The surface we are looking at belongs to DNA polymerase III subunit delta. It is a largely helical patch, where leucines lie among charged side chains, with loops at its edges. An 87-residue minibinder covered it, and each mutant of that binder was built on the running best and compared with it. Every structure and binding outcome here was a computed prediction, not a measurement.

Target sequence: MLWPGWSVSEPAAGVIVDRVTPVRQRAGCGARTVTEPLWTARQQLCQALAATLASGDWLALLPILNHEQAAVRLHWLASLLVDAQKRQQGITLVSNPDVWPLLEQLAHSLPAARLQAIAHDVCTCREQLLNVVGVNRELLLTERLLRWEHYLQPGTVSPVSHL

Starting binder: SEAARRRRVRQAAERLARFDLDAIEASGDLEQSIQVQSAQLRIAEIQGDEEGIRTAQEFIRALEQGDKEVIPSAFAFVKEQLRKILG

In silico complex, binder last:
């Protein structure tokens, strides 16, 4: 039930946790509740991305990405994709070691060129949200999610070729 | 499978149809018009509709060049495609 790549003999450096200390709910003052919504949203994105890779339905990410914090959520998505690229290159020092099984799933499911193209396009999408006045967030995200889904089908043209 | 493909086409069309396409068309906003056509292009690609793909690409190209005169035709195309899919 543990991550397949998390064992002591695996290159999951920095994610080794003590099995006898499963939870640290005992925050003495409860001052940590302010950060819990952001942690939950990132966890939801990771879970949804894993499900999306299995189902092929990238529109399922829309409810999570279409949020007032869309730029932050796209940054998380981009960082996960960049980590998967690092994984494909044998690099073990990644930004998201806590979700190593997801990084493995991304790295093995996506050809390197397509992963690179989508990671780039996520960054471009984030820049559009931040810089284009009056952008329709939901429409942009809808079109991009459909684009990424289609790009991953066999025989499709790379989205980068249109940049 | 074919059933899975049709389900995905319908889901994408339903998502696109939720936007106020008349308001976007009336606005003359080139960026949003390109985004609508691009979403329709993706739907046509899922369908394997080569004519729809070509038509959407031609509209996108014209809109990228700033040709606002194609906006009514581009939106008529999208609305007809959505009508065919959604009934």
């Amino acid at each position: 039930m543990l991550w397949p790549g998390w064992s002591v003999s695996e290159p999951a450096a920095g994610v080794i946790v003590d099995r006898v200390t499963p939870v640290r709910q005992r925050a003495g003052c409860g001052a940590r509740t302010v950060t819990e919504p952001l942690w939950t949203a990132r966890q939801q994105l990771c879970q949804a991305l894993a499900a999306t890779l299995a189902s092929g339905d990238w529109l399922a990410l829309l409810p999570i990405l279409n949020h007032e914090q869309a730029a932050v959520r796209l940054h998380w998505l981009a960082s996960l994709l960049v980590d998967a690229q690092k994984r494909q290159q044998g690099i073990t020092l990644v930004s998201n070691p806590d979700v190593w099984p997801l990084l493995e799933q991304l790295a093995h499911s996506l050809p390197a060129a397509r992963l690179q193209a989508i990671a780039h396009d996520v960054c471009t999408c984030r820049e559009q949200l931040l810089n284009v006045v009056g952008v329709n967030r939901e429409l942009l995200l809808t079109e991009r999610l459909l684009r990424w889904e289609h790009y991953l089908q066999p025989g499709t043209v790379s989205p980068v070729s249109h940049l | 499978s074919e059933a899975a493909r049709r389900r995905r086409v319908r889901q994408a069309a339903e998502r696109l149809a939720r936007f106020d396409l008349d308001a976007i068309e009336a606005s003359g906003d080139l960026e949003q018009s390109i985004q609508v056509q691009s979403a329709q292009l993706r739907i046509a690609e899922i369908q394997g509709d080569e004519e729809g793909i070509r038509t959407a690409q031609e509209f996108i190209r014209a809109l990228e060049q700033g040709d606002k005169e194609v906006i009514p035709s581009a939106f008529a195309f999208v609305k007809e495609q959505l009508r065919k899919i959604l009934g």

## Mutant 1: position 45

We began in the binder's third helix, with arginine in place of Glu45, which lay against the target's His150. In this model, the mutation appeared to leave the binder worse at binding. Arginine still touched His150, so perhaps its charge or length suited the site poorly.

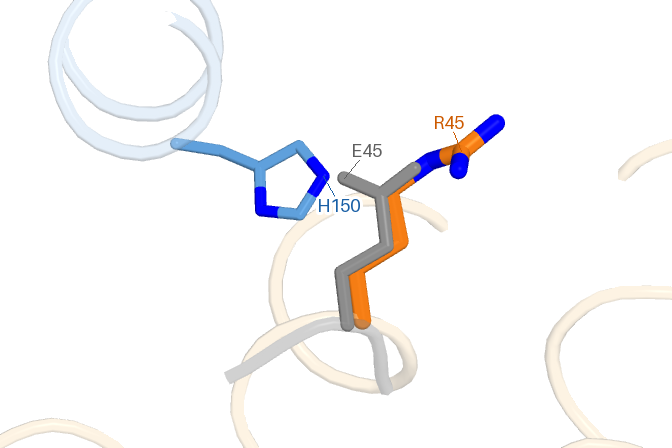
Arginine (orange) in place of Glu45 (gray), beside the target's His150 (blue). Throughout, dashed lines are the polar contacts of just the one model drawn; the text follows the consensus of the predictions, so the two can differ.

## Mutant 2: position 32

On the same helix came arginine in place of Gln32, a neighbour of the target's Asn136. With it, the target was predicted to be held about equally tightly. A hydrogen bond to the backbone of the target's Gly134 replaced the old contact, apparently an even trade.

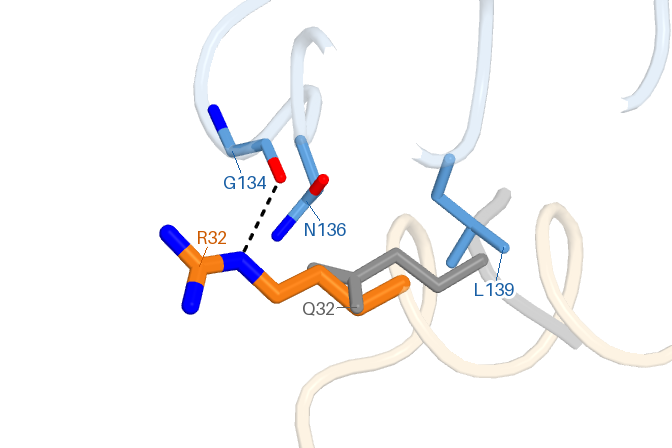
Arginine in place of Gln32, with the target's Gly134, Asn136 and Leu139.

## Mutant 3: position 45

Next was glutamine in place of Glu45, again beside the target's His150. Per the model, binding moved sharply upward, and this became the running best. Glutamine kept that contact, while the binder's Phe19 reached the target's Thr142 and its Gln32 reached Leu139. The salt bridge from the binder's Arg42 to the target's Glu143 vanished, as it had in mutant 1, so a neutral side chain likely made the difference.

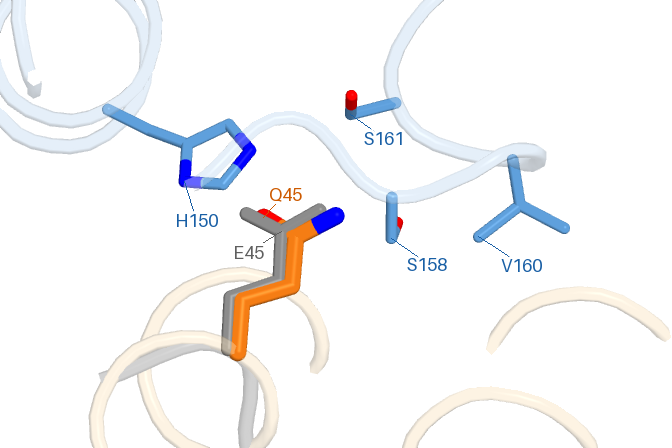
Glutamine in place of Glu45, with the target's His150, Val160 and Ser161.

## Mutant 4: positions 19 and 36

This mutant carried tryptophan in place of Phe19, a loop residue touching the target's Glu138, Leu139 and Thr142, and isoleucine in place of Val36, which also met Leu139. Introducing the pair greatly decreased predicted affinity. Isoleucine stayed on Leu139, while tryptophan exchanged Thr142 for the target's Asn136. Two larger side chains may have crowded one leucine.

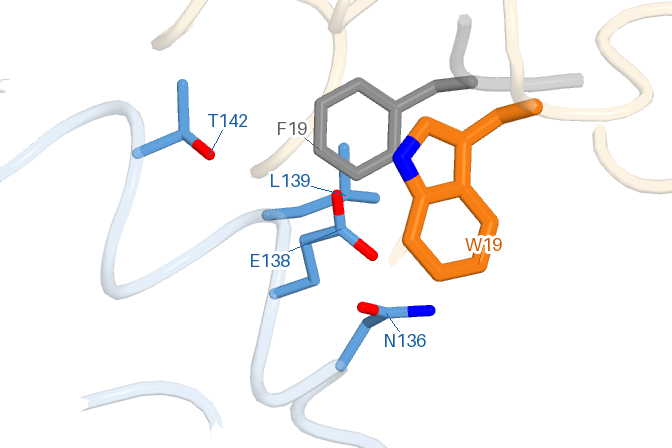
Tryptophan in place of Phe19, with the target's Asn136, Glu138, Leu139 and Thr142.

## Mutant 5: positions 32 and 45

Arginine in place of Gln32, which touched the target's Asn136 and Leu139, returned alongside aspartate in place of Gln45, next to the target's His150. In this model, the binder appeared far worse at binding. Arginine again bonded to the target's Gly134, and aspartate stayed against His150. Since the arginine alone had earlier made little difference, the restored negative charge was the likelier cause.

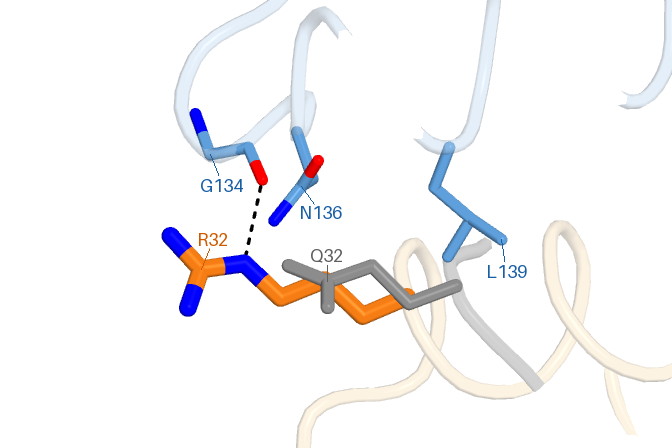
Arginine in place of Gln32, near the target's Gly134, Asn136 and Leu139.

## Mutant 6: position 15

In the first helix came methionine in place of Arg15, which rested on the target's Leu62 and Thr142 and formed a salt bridge with Glu138. The target was now expected to be held more weakly. Methionine only grazed the surface, suggesting that arginine's charge and reach both mattered.

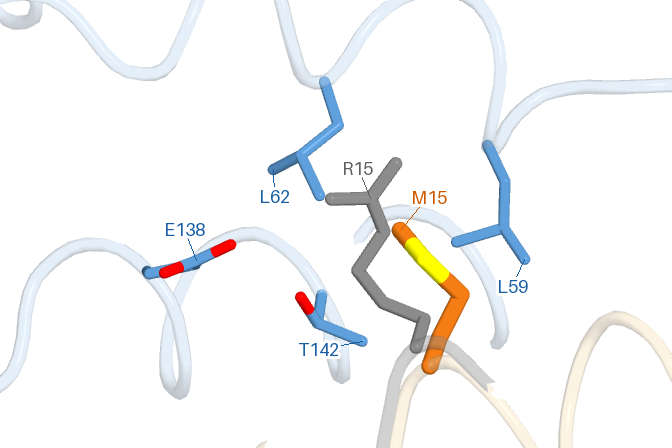
Methionine in place of Arg15, with the target's Leu59, Leu62, Glu138 and Thr142.

## Mutant 7: positions 12 and 57

Here we had isoleucine in place of both Ala12, against the target's Leu146, and the fourth helix's Gln57, which brushed the target's Leu163. Modelled binding moved upward, and both were carried forward. Ile12 kept its partner and Ile57 settled onto Leu163. Covering leucines with larger nonpolar surfaces probably helped, though neither mutation was tested alone.

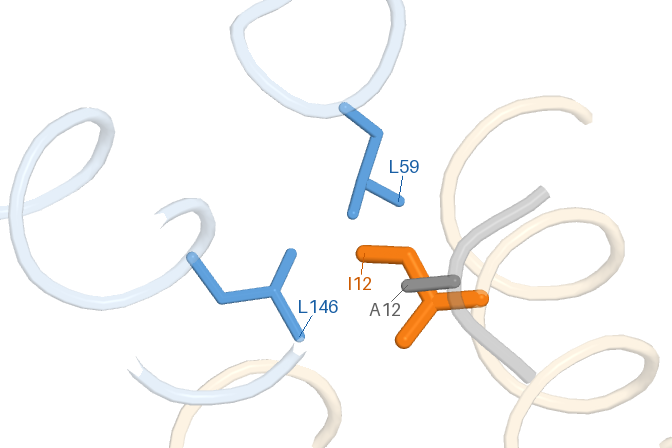
Isoleucine in place of Ala12, with the target's Leu59 and Leu146.

## Mutant 8: positions 32 and 35

Threonine in place of Gln32 came with leucine in place of Gln35. The first glutamine touched the target's Gly134, Asn136 and Leu139, and the second its Leu139, Leu140 and Glu143. Introducing both left computed affinity about unchanged. Leucine kept all three partners, while threonine hardly reached Leu139. Either Gln32's contacts were dispensable or the mutations offset each other.

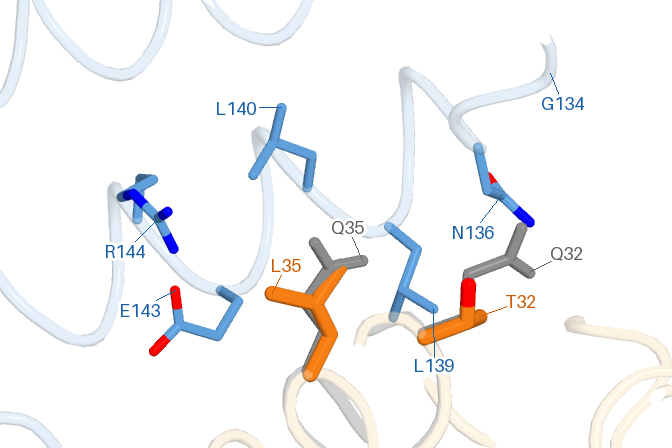
Threonine in place of Gln32 and leucine in place of Gln35, with the target's Asn136, Leu139, Leu140 and Glu143.

## Mutant 9: position 35

Then came phenylalanine in place of Gln35, over the target's Leu139, Leu140 and Glu143. In this model, it appeared to make the binder worse at binding. The ring met the same residues, but the binder's Leu41 lost the target's His162. A rigid ring may have disturbed the fit farther along the helix.

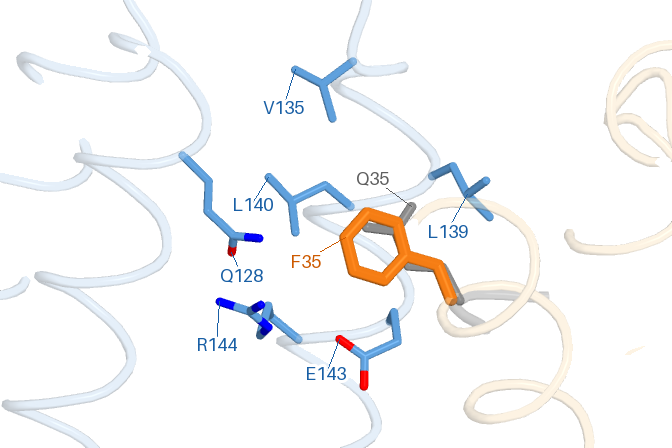
Phenylalanine in place of Gln35, with the target's Leu139, Leu140 and Glu143.

## Mutant 10: position 19

Back in the loop, we had arginine in place of Phe19, which lay on the target's Glu138 and Leu139. The target was predicted to be held far more weakly. The model could not place this mutant reliably, so contacts offered no explanation, though losing a well-fitting nonpolar ring was a plausible cause.

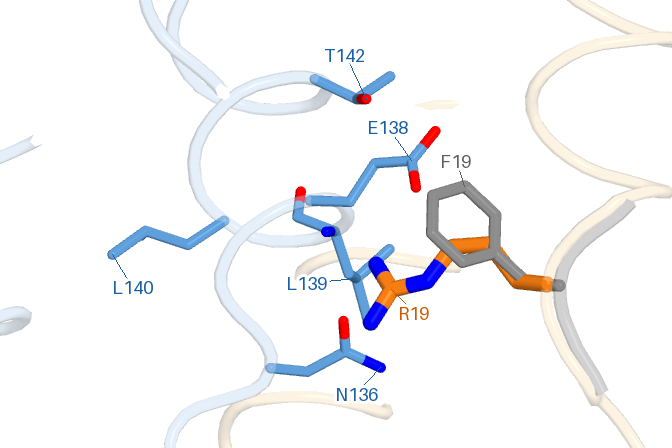
Arginine in place of Phe19, laid onto the earlier design's pose, with the target's Glu138 and Leu139.

## Mutant 11: positions 8 and 35

Methionine in place of Arg8 accompanied isoleucine in place of Gln35. The arginine, in the first helix, formed salt bridges with the target's Asp57 and Glu149, and the glutamine touched its Leu139, Leu140 and Glu143. Per the model, binding moved steeply downward. Isoleucine kept those neighbours, but methionine scarcely met Glu149, and the binder shifted. The lost bridges were a plausible cause, although the mutations were not separated.

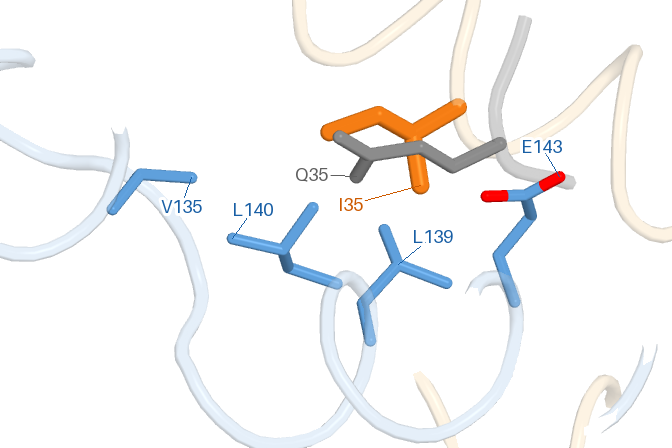
Isoleucine in place of Gln35, with the target's Val135, Leu139, Leu140 and Glu143.

## Mutant 12: position 8

Tyrosine in place of Arg8 changed only the residue bridging the target's Asp57 and Glu149. Introducing it greatly decreased predicted affinity. Tyrosine leaned on Glu149 and hydrogen-bonded to it but missed Asp57, suggesting that this acidic pair called for a positive charge.

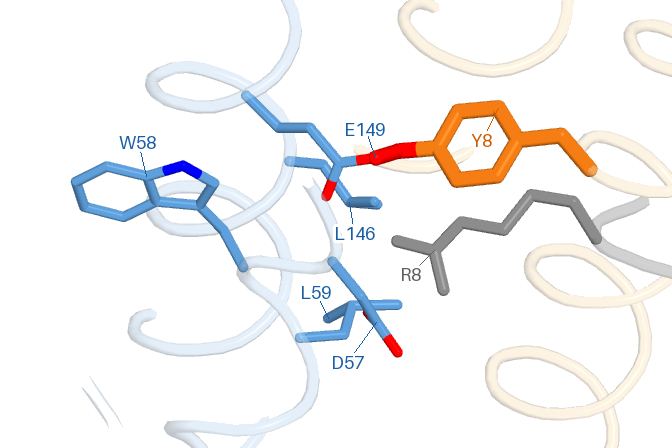
Tyrosine in place of Arg8, with the target's Asp57 and Glu149.

## Mutant 13: position 39

The third helix next received isoleucine in place of Ala39, which only skimmed the target's Glu143 and Leu146. In this model, the binder appeared better at binding, and it became the running best. Isoleucine pressed against both residues and the target's Thr142. Filling that gap apparently outweighed polar contacts lost by the binder's Ser38 and Arg42.

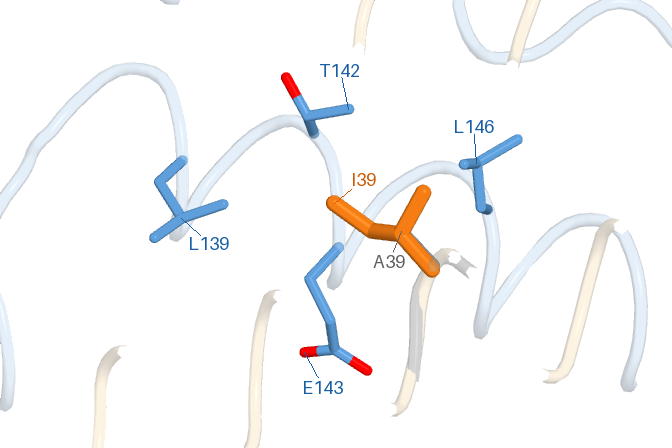
Isoleucine in place of Ala39, with the target's Thr142, Glu143 and Leu146.

## Mutant 14: position 36

Isoleucine in place of Val36, against the target's Leu139, was now tried alone. The target was expected to be held about as tightly as before. Isoleucine simply kept that contact, which pointed to tryptophan as the trouble in mutant 4, albeit on a different background.

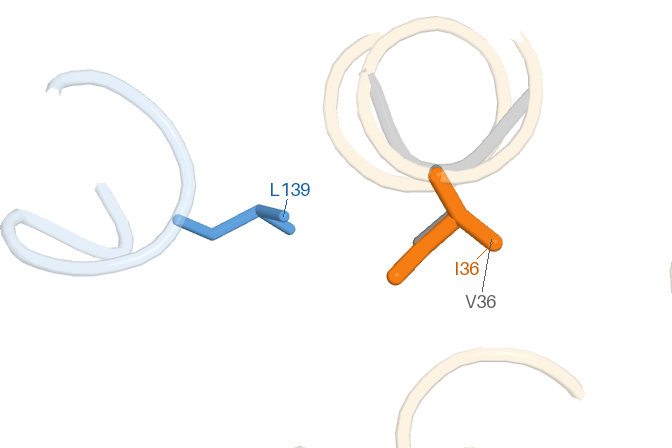
Isoleucine in place of Val36, beside the target's Leu139.

## Mutant 15: positions 39 and 42

Tryptophan in place of Ile39 came with tyrosine in place of Arg42. The isoleucine touched the target's Thr142, Glu143 and Leu146, and the arginine its Leu146 and His150. Modelled binding moved far downward. Tryptophan traded Glu143 for the target's Leu139, and tyrosine hydrogen-bonded to its Glu143 and Arg147, but the binder's Arg15 lost its salt bridge and much of its packing. The two rings may have propped the first helix away.

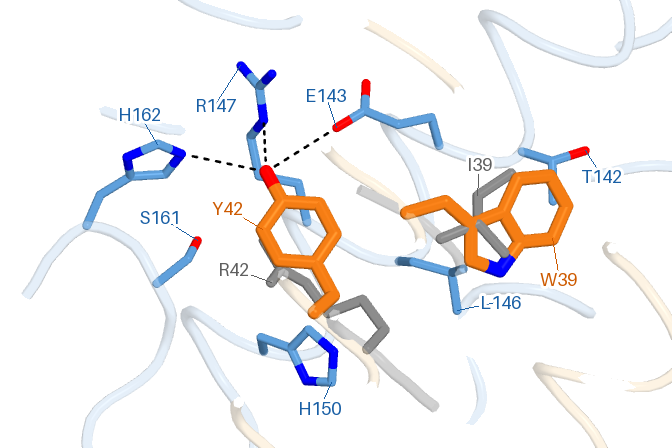
Tryptophan in place of Ile39 and tyrosine in place of Arg42, with the target's Glu143, Leu146, Arg147 and His150.

## Mutant 16: position 53

The fourth helix received leucine in place of Ile53, which had no lasting contact with the target. Introducing it left predicted affinity essentially unchanged. Leucine found no stable partner either, presumably why the exchange mattered little.

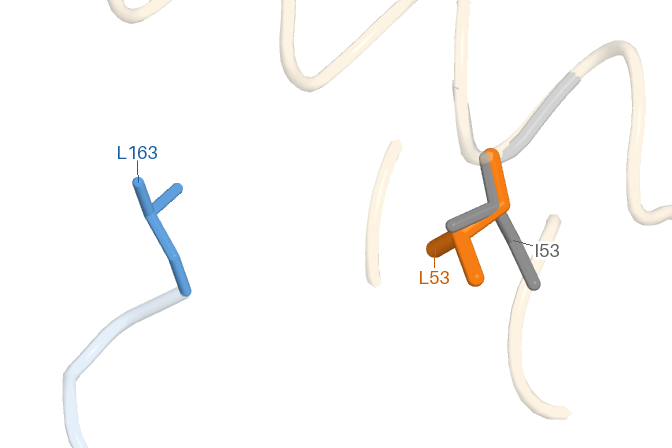
Leucine in place of Ile53, with the target's Leu163.

## What the predictions favored

The overall best was mutant 13, carrying the mutations to Ile12, Ile39, Gln45 and Ile57. It was predicted to bind far better than the start, with a confidently modelled interface.

Its sequence: SEAARRRRVRQIAERLARFDLDAIEASGDLEQSIQVQSIQLRIAQIQGDEEGIRTAIEFIRALEQGDKEVIPSAFAFVKEQLRKILG

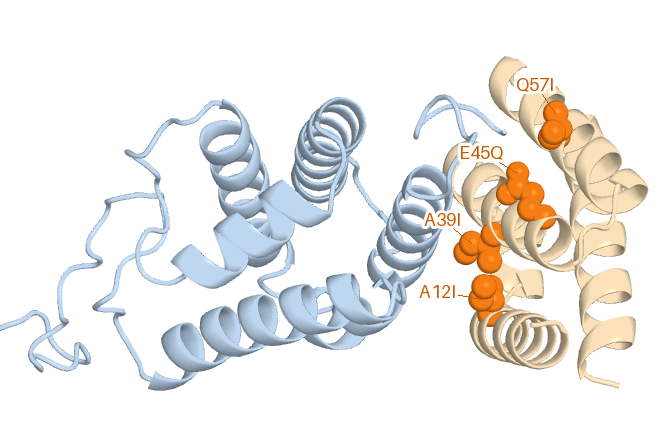
The whole final complex, with the target pale blue, the binder pale orange and the side chains that differ from the start as orange spheres.

So what did this target want? The predictions favored moderately sized nonpolar side chains over its leucines: the binder's Phe19 and Val36 on Leu139, and Ile39 on Leu146. Ile12, also on Leu146, and Ile57, by the target's C-terminal tail, were favored as a pair. Around that core, the predictions favored the binder's Arg8 facing Asp57 and Glu149, its Arg15 facing Glu138, and its neutral Gln45 against His150.

Binder positions 32, 36 and 53 tolerated some change. The predictions argued against either charge at 45, losing the arginine at 8 or 15, replacing Phe19 with arginine or tryptophan, and putting aromatic rings at 35 or at 39 and 42 together.